# Shaping a minibinder for a PTS EIIA domain

The surface this binder covers is mostly strands and loops, drawn largely from the two ends of the target chain. It mixes exposed backbone, greasy side chains and several positive charges. The target is a PTS EIIA type-1 domain-containing protein from Lactiplantibacillus, possibly just one domain of it.

Target sequence: MGLFRRHHQFKLKAPVMGMPVDLASVATNEQVRLAIKPTNAEVHSPIHGEVVALNTRAIKLQDLEGHTYWVRLTQALAHATTTLFDWQVRVGDSVSPMTLLGTFDITAVRQAQQAVLVTQTTLTAQAPQREVMTGMVMQS

The starting minibinder, 64 residues long: PPGLVVEVVIVDGDLSDEEAEEVIALILEDAREEYGDNLRIRYYYANVEDEDGPALVVDIYIQQ

The two are predicted to dock like this:
């Protein structure tokens, strides 16, 4: 088997209902794993784990393997009203993909052309990169 | 819960282009057997925090 090399794998669920955004269009110091333009106002956990930090702009989660993630919004258009989360969980709470973390003002987010991001600080992409969205996946 | 899932596979080691293509093909084959044929795959090399050397990262996008 070609995976005799050391590897690990995990799953992330989209924290909001919506449409995926091209990850190349989102710049950040952190590796973006998911970017979704939301269609409703509910945020769920992308992972099984624990809330380790939060503020009105973001929530930090840690999975069972110790990896950490932020759920946050992209920067709003200039002069748009800053959108804030209304979190319904607290630091120390256990979470799963079924857990409602909180809500936000969906109308304001859509007007400001923001997306919801899941980012991970433990990966830094090397440049240059090969990035392939394969047609054979779509045609097999 | 929302239906989009990303399965992330991180393969340690300094792979040649040929080795990476072989690994990606095996990952894709396994994913097709588990999730069906409508998959999107992205891959790139990345430094993993607290690890030596680059790793191959393969993201598999699955609509459930």
């Amino acid at each position: 088997m070609g995976l005799f090399r050391r590897h690990h794998q995990f799953k992330l669920k989209a924290p909001v209902m919506g449409m995926p955004v091209d990850l190349a269009s989102v710049a950040t110091n952190e590796q973006v794993r998911l970017a979704i333009k939301p269609t409703n106002a509910e945020v769920h956990s992308p992972i099984h784990g624990e809330v380790v930090a939060l503020n009105t702009r973001a929530i930090k989660l840690q999975d069972l393997e110790g990896h950490t993630y932020w759920v946050r919004l992209t920067q709003a258009l200039a002069h748009a009203t800053t959108t804030l989360f209304d979190w319904q969980v607290r630091v120390g709470d256990s979470v799963s993909p079924m857990t409602l973390l909180g809500t936000f003002d969906i109308t304001a987010v859509r007007q400001a052309q923001q997306a919801v991001l899941v980012t991970q600080t433990t990966l830094t992409a090397q440049a240059p990169q090969r990035e392939v969205m394969t047609g054979m996946v779509m045609q097999s | 819960p929302p239906g989009l899932v990303v399965e992330v596979v991180i393969v340690d080691g300094d792979l040649s282009d040929e080795e990476a293509e072989e690994v990606i093909a095996l990952i894709l084959e396994d994913a097709r057997e588990e999730y069906g044929d409508n998959l999107r795959i992205r891959y790139y090399y990345a430094n993993v925090e607290d690890e030596d050397g680059p790793a191959l990262v393969v993201d598999i996008y699955i609509q459930q």

Every structure here is a computer model, and every effect on binding is predicted from those models, not measured.

At the start, the binder's first strand pairs with the target's backbone from R6 to A14, while its second strand lies along the target's C-terminal stretch. Each design changes the best binder so far, called the template, and is compared with it. Residues belong to the binder unless marked as the target's.

## V11H and R32Q

Is binding gained or reduced with V11H and R32Q? Sharply reduced, the prediction says.

V11, in the first strand, rests against target R5, while helix residue R32 only grazes target S140. The variant has no reliable modelled placement, so its contacts are unknown. Histidine may suit the arginine's hydrocarbon stem less well than valine, but the two changes cannot be separated.

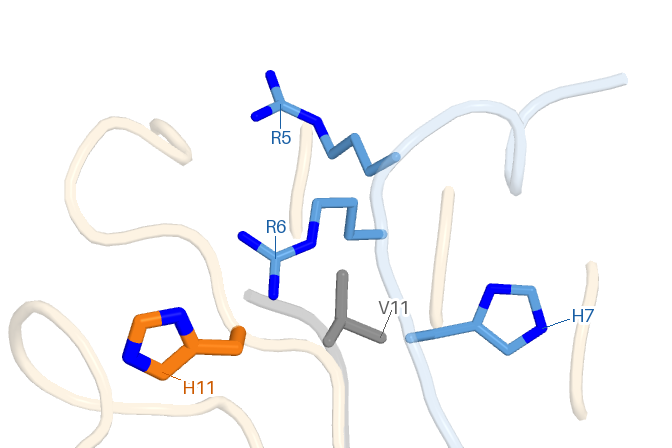
V11H overlaid on the template's pose near target R5, R6 and H7, with the old side chain gray, the new one orange and target residues blue. Here and below, any dashes link polar atoms that lie close in one sampled model; the text goes by what most predictions agree on, which may be fewer bonds.

## I10Q and Y43L

Does the variant with I10Q and Y43L lose or gain affinity? It is predicted to lose a great deal.

I10 makes a backbone hydrogen bond with target H8 and nestles against target H8 and F10. Y43, in the second strand, meets target R130 and V132. The new placement is uncertain, but a polar glutamine and a smaller leucine could loosen both strands at once.

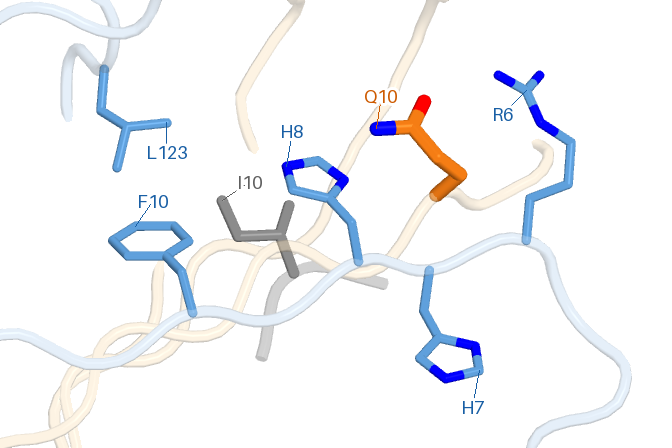
I10Q overlaid on the template's pose, with target R6, H7, H8, F10 and L123.

## V6I and V9E

Would V6I with V9E hurt the binder's grip? Yes, binding is expected to weaken.

V6 pairs with the backbone of target L12 and touches target L34, while V9 leans on target Q9. No dependable pose emerges. Isoleucine's extra carbon may crowd its site, or glutamate may support the strand less well than valine.

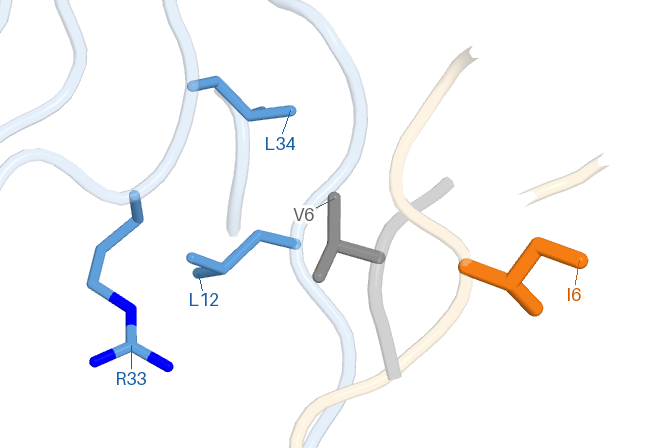
V6I overlaid on the template's pose, with target L12, R33 and L34.

## P2Y, Y44D and Q64W

Is binding gained or reduced with P2Y, Y44D and Q64W? Reduced, in the model.

Near the binder's ends, P2 contacts target A14, V16 and M17, and Q64 brushes target K13. Y44 lies against target Q31 and Q129 and hydrogen-bonds to target R33. A short aspartate might not reach these partners, though with no trustworthy pose, either new aromatic could also be responsible.

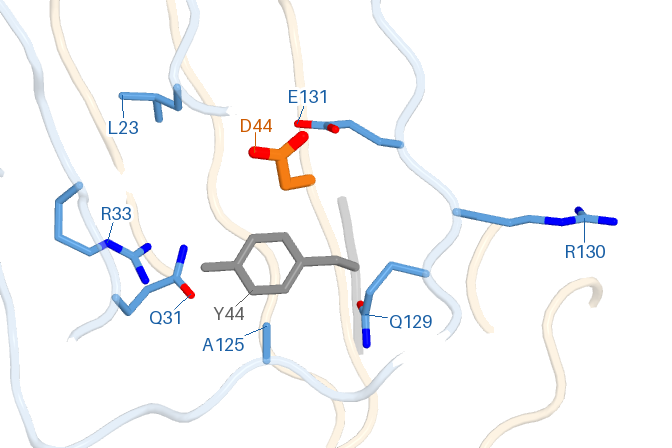
Y44D overlaid on the template's pose, with target residues including Q31, R33 and Q129.

## L4D and V6I

Do L4D and V6I together lose or gain affinity? Predicted affinity falls steeply.

L4 bonds to the backbone of target A14 and tucks against target P20 and L34, the latter shared with V6. The variant cannot be placed with confidence. V6I fares less badly alongside V9E, which suggests that aspartate's charge is especially unwelcome on this greasy patch.

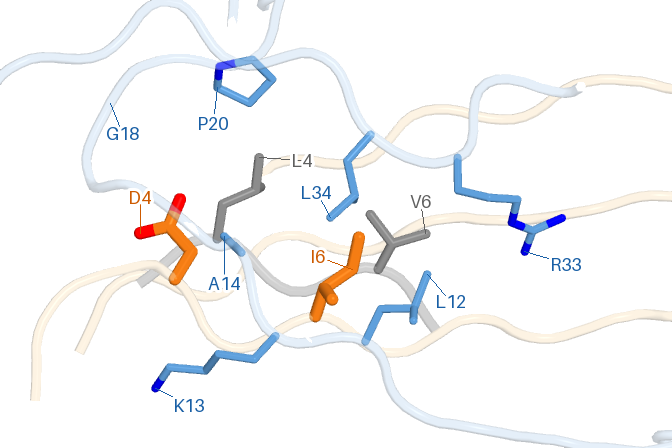
L4D and V6I, with target residues including L12, A14, P20 and L34.

## P1Y and V5Y

Would P1Y with V5Y loosen the binder's hold? Yes, the computed binding is weaker.

P1 only skims target P97 and M98, whereas V5 sits against target K11 and K13. Tyrosine can lie well along lysine side chains, so the old contacts offer no clear explanation, and the new ones are unresolved.

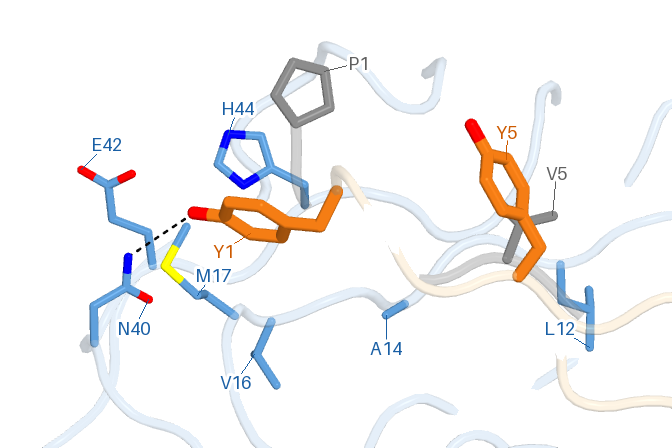
P1Y and V5Y, with target residues including L12, A14, V16 and M17.

## V6Y and I10L

Does binding rise or fall with V6Y and I10L? It is predicted to fall.

Both positions pair with the target's backbone, V6 at target L12 and I10 at target H8. The variant finds no convincing pose. Tyrosine may be too bulky beside target L34, and leucine, though still greasy, lacks the branch next to the backbone that helps isoleucine favor a strand.

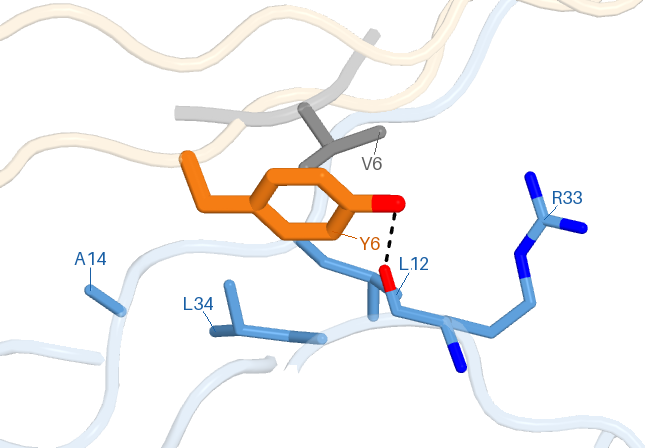
V6Y, with target L12, A14, R33 and L34.

## V8I and V48I

Does the variant with V8I and V48I lose or gain affinity? Neither; the prediction is about the same.

The binder sits differently, however. V8 lies against target F10 and R33, with a backbone bond to the former, but I8 merely brushes target F4. Loop position 48 moves from target L123 to target F10. Similar outcomes can hide different interfaces. The starting design remains the template.

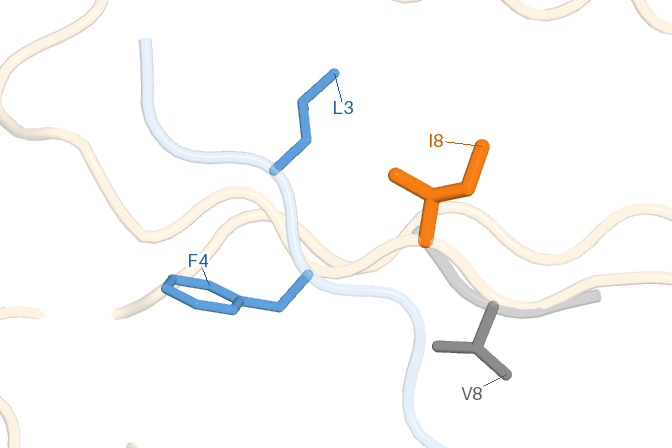
V8I, with the old binder overlaid on the new pose beside target L3 and F4.

## R40E and I41Y

Would R40E with I41Y hurt the binder's grip? No, it is predicted to improve it.

In the second strand, I41 scarcely reaches target V132 and T134. Y41 lies against target G135, M136 and V137, with a backbone hydrogen bond to that glycine. E40 gives up arginine's contact with target M133 and only grazes target G135. Elsewhere, L4 gains packing against target A14 and Y44 loses target Q129.

The tyrosine's broader contact is a plausible cause, though neither change is tested alone. Both enter the template.

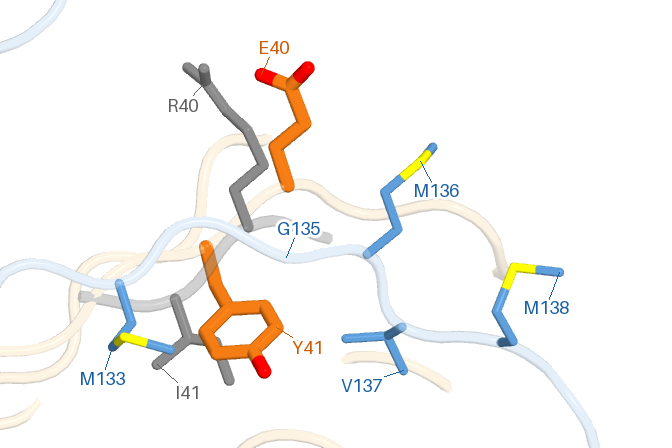
R40E and I41Y, with target M133, G135, M136, V137 and M138.

## V6M, I10T and Y44F

Is binding gained or reduced with V6M, I10T and Y44F? Greatly reduced, by prediction.

In this template V6 touches target L34, I10 meets target F10 and L123, and Y44 hydrogen-bonds to target R33. Without a reliable pose, all three changes are suspects: methionine is longer and floppier, threonine offers less greasy surface, and phenylalanine lacks the hydroxyl.

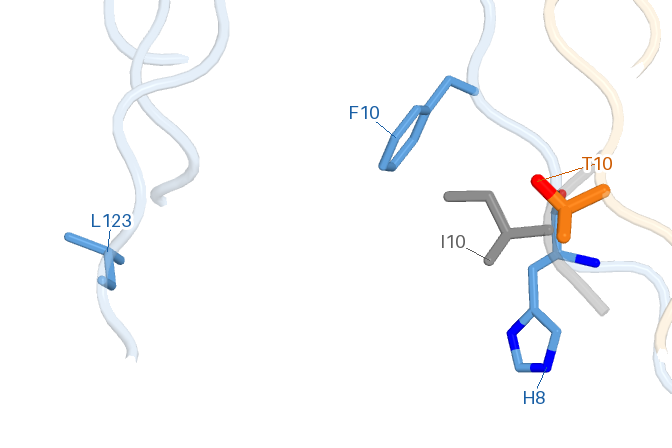
I10T, with target H8, F10 and L123.

## I10Q, R42F and D59W

Do I10Q, R42F and D59W lose or gain affinity against the template? The computed loss is large.

R42 contacts target L23 and V132 and bonds to the backbone of target V32. D59, in the third strand, forms a salt bridge with target R33, which tryptophan cannot do. The new contacts are uncertain, but losing that charge pair or placing glutamine beside target F10 could each be costly.

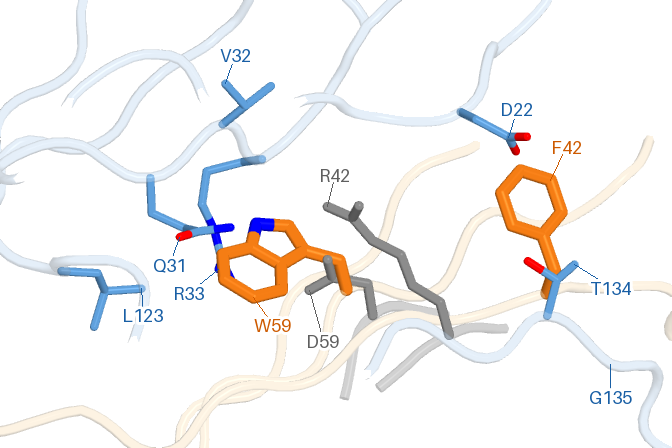
R42F and D59W overlaid on the template's pose, with target residues including Q31, V32 and R33.

## V6Y, V8I and D59Q

Would V6Y, V8I and D59Q weaken the binder's hold? Yes, severely, according to the model.

V6 and V8 pair with target L12 and F10, and both V8 and D59 touch target R33. No pose is dependable. Enlarging both valines may crowd the paired strands, while neutral glutamine forfeits the salt bridge.

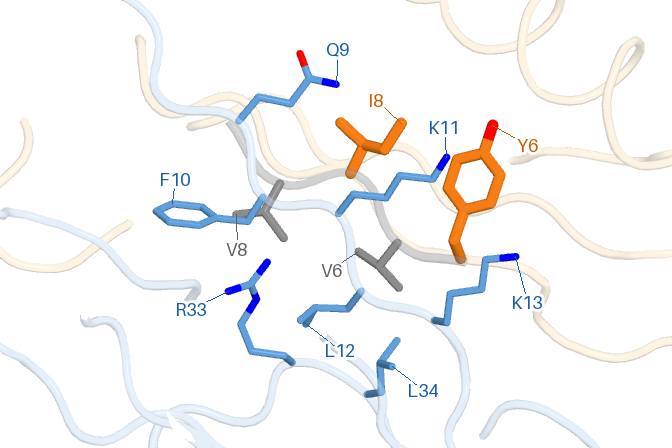
V6Y and V8I, with target residues including F10, L12, R33 and L34.

## I10T, L39V and N47E

Does binding rise or fall with I10T, L39V and N47E? It is expected to fall a long way.

Loop residues L39 and N47 make backbone hydrogen bonds with target V137 and T124, respectively. Such bonds can survive a side-chain swap, but the placement is too uncertain to tell. Threonine may again be a poor match for target F10 and L123.

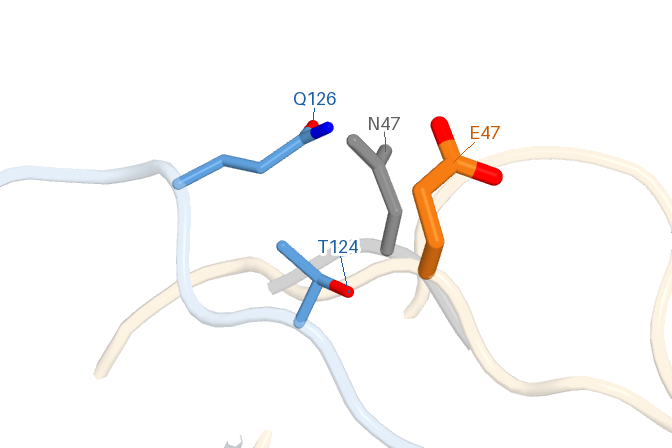
N47E, with target T124 and Q126.

## V5M, L26E and Y35W

Does the variant with V5M, L26E and Y35W lose or gain affinity? It gains predicted affinity.

M5 keeps valine's contact with target K11 but drops target K13. In the helix, W35 rests against target K11 where tyrosine makes a hydrogen bond, and position 26 shifts its faint contact from target M1 and G2 to target L3. E7 gains a salt bridge with target K11, while a few contacts disappear, including E49's backbone bond to target T122.

A better fit around that lysine may outweigh the losses. All three changes carry forward.

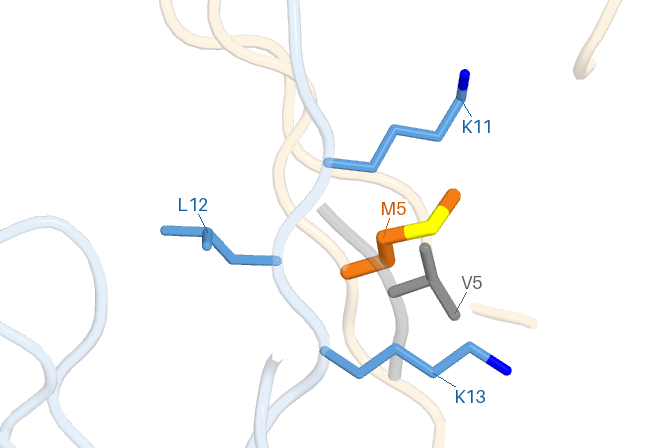
V5M, with target K11, L12 and K13.

## E7D and R42Q

Would E7D with R42Q hurt the binder's grip? Yes, modelled binding is far weaker.

D7 retains the salt bridge with target K11 and adds a hydrogen bond to target Q9. Q42 still touches target V132 but loses target L23 and V32, and E19 loses its salt bridge with target R5. These contacts do not clearly explain so large a drop.

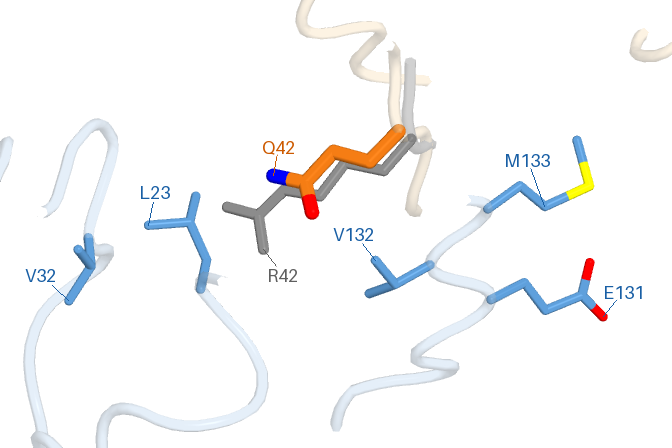
R42Q, with target L23, V32, E131, V132 and M133.

## W35Y and R42M

Is binding gained or reduced with W35Y and R42M? Gained, the prediction says.

Restoring Y35 brings back its hydrogen bond to target K11. M42 gives up arginine's contacts with target L23, V32 and V132 and only skims target M133 and M136, so those contacts appear dispensable. The binder shifts, bringing V9, I27 and D30 against target M1, while E7 loses its salt bridge and Y41 leaves target G135. The benefit may come from this reseating, and both changes are kept.

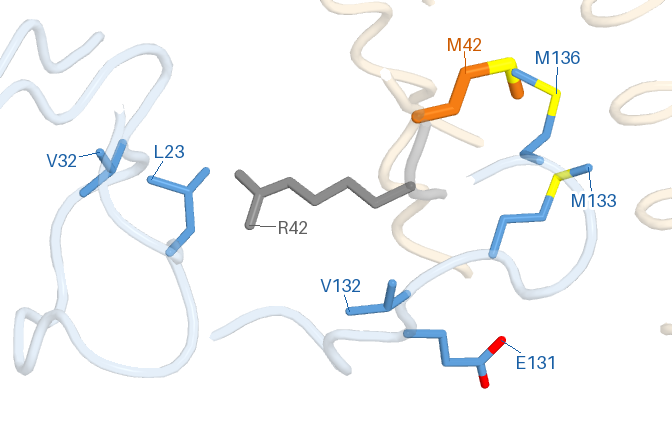
R42M, with target L23, V32, E131, V132, M133 and M136.

## V5M, L26E, R40E, I41Y and R42M together

The best design overall carries these five changes and is predicted to bind far better than the start, with a confidently modelled interface.

Its sequence: PPGLMVEVVIVDGDLSDEEAEEVIAEILEDAREEYGDNLEYMYYYANVEDEDGPALVVDIYIQQ

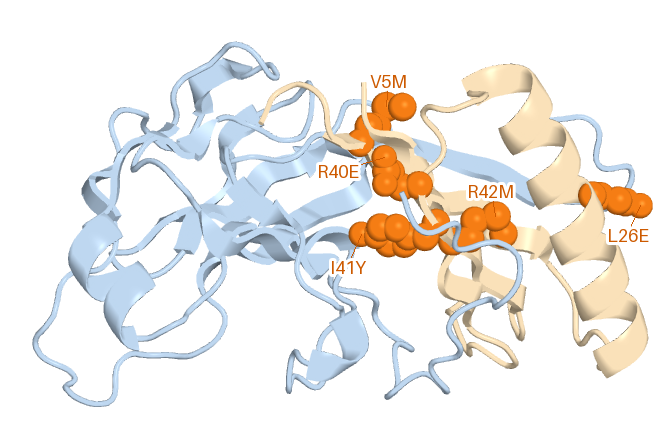
The whole final complex, with the target pale blue, the binder pale orange and side chains that differ from the start as orange spheres.

## What this target wants from a binder

The predictions favor a first strand whose L4, V6, V8, I10 and D12 pair with the backbone of target A14, L12, F10, H8 and R6. They prefer leucine at 4, compact valine at 6 and isoleucine at 10. Every design that alters 6 or 10 fares worse, although always alongside other changes.

Around that strand, the favored design sets acidic D12 and D59 against target R6 and R33, and surrounds target K11 with M5, E7 and Y35. Greasy helix residues V23, I24, I27 and L28 cover target M1, L3, M133 and M136. Tyrosines 43 to 45 meet target L23, P128, R130 and E131, and Y61 reaches target R33 and L34. E40, Y41 and M42 arrive in improved designs but make little direct contact in the final model, so their roles are less certain.

The predictions argue against charge at 4, extra bulk at 6, polar side chains at 10 and removing the acid at 59. Even conservative swaps deserve caution, since E7D with R42Q brings a large predicted loss.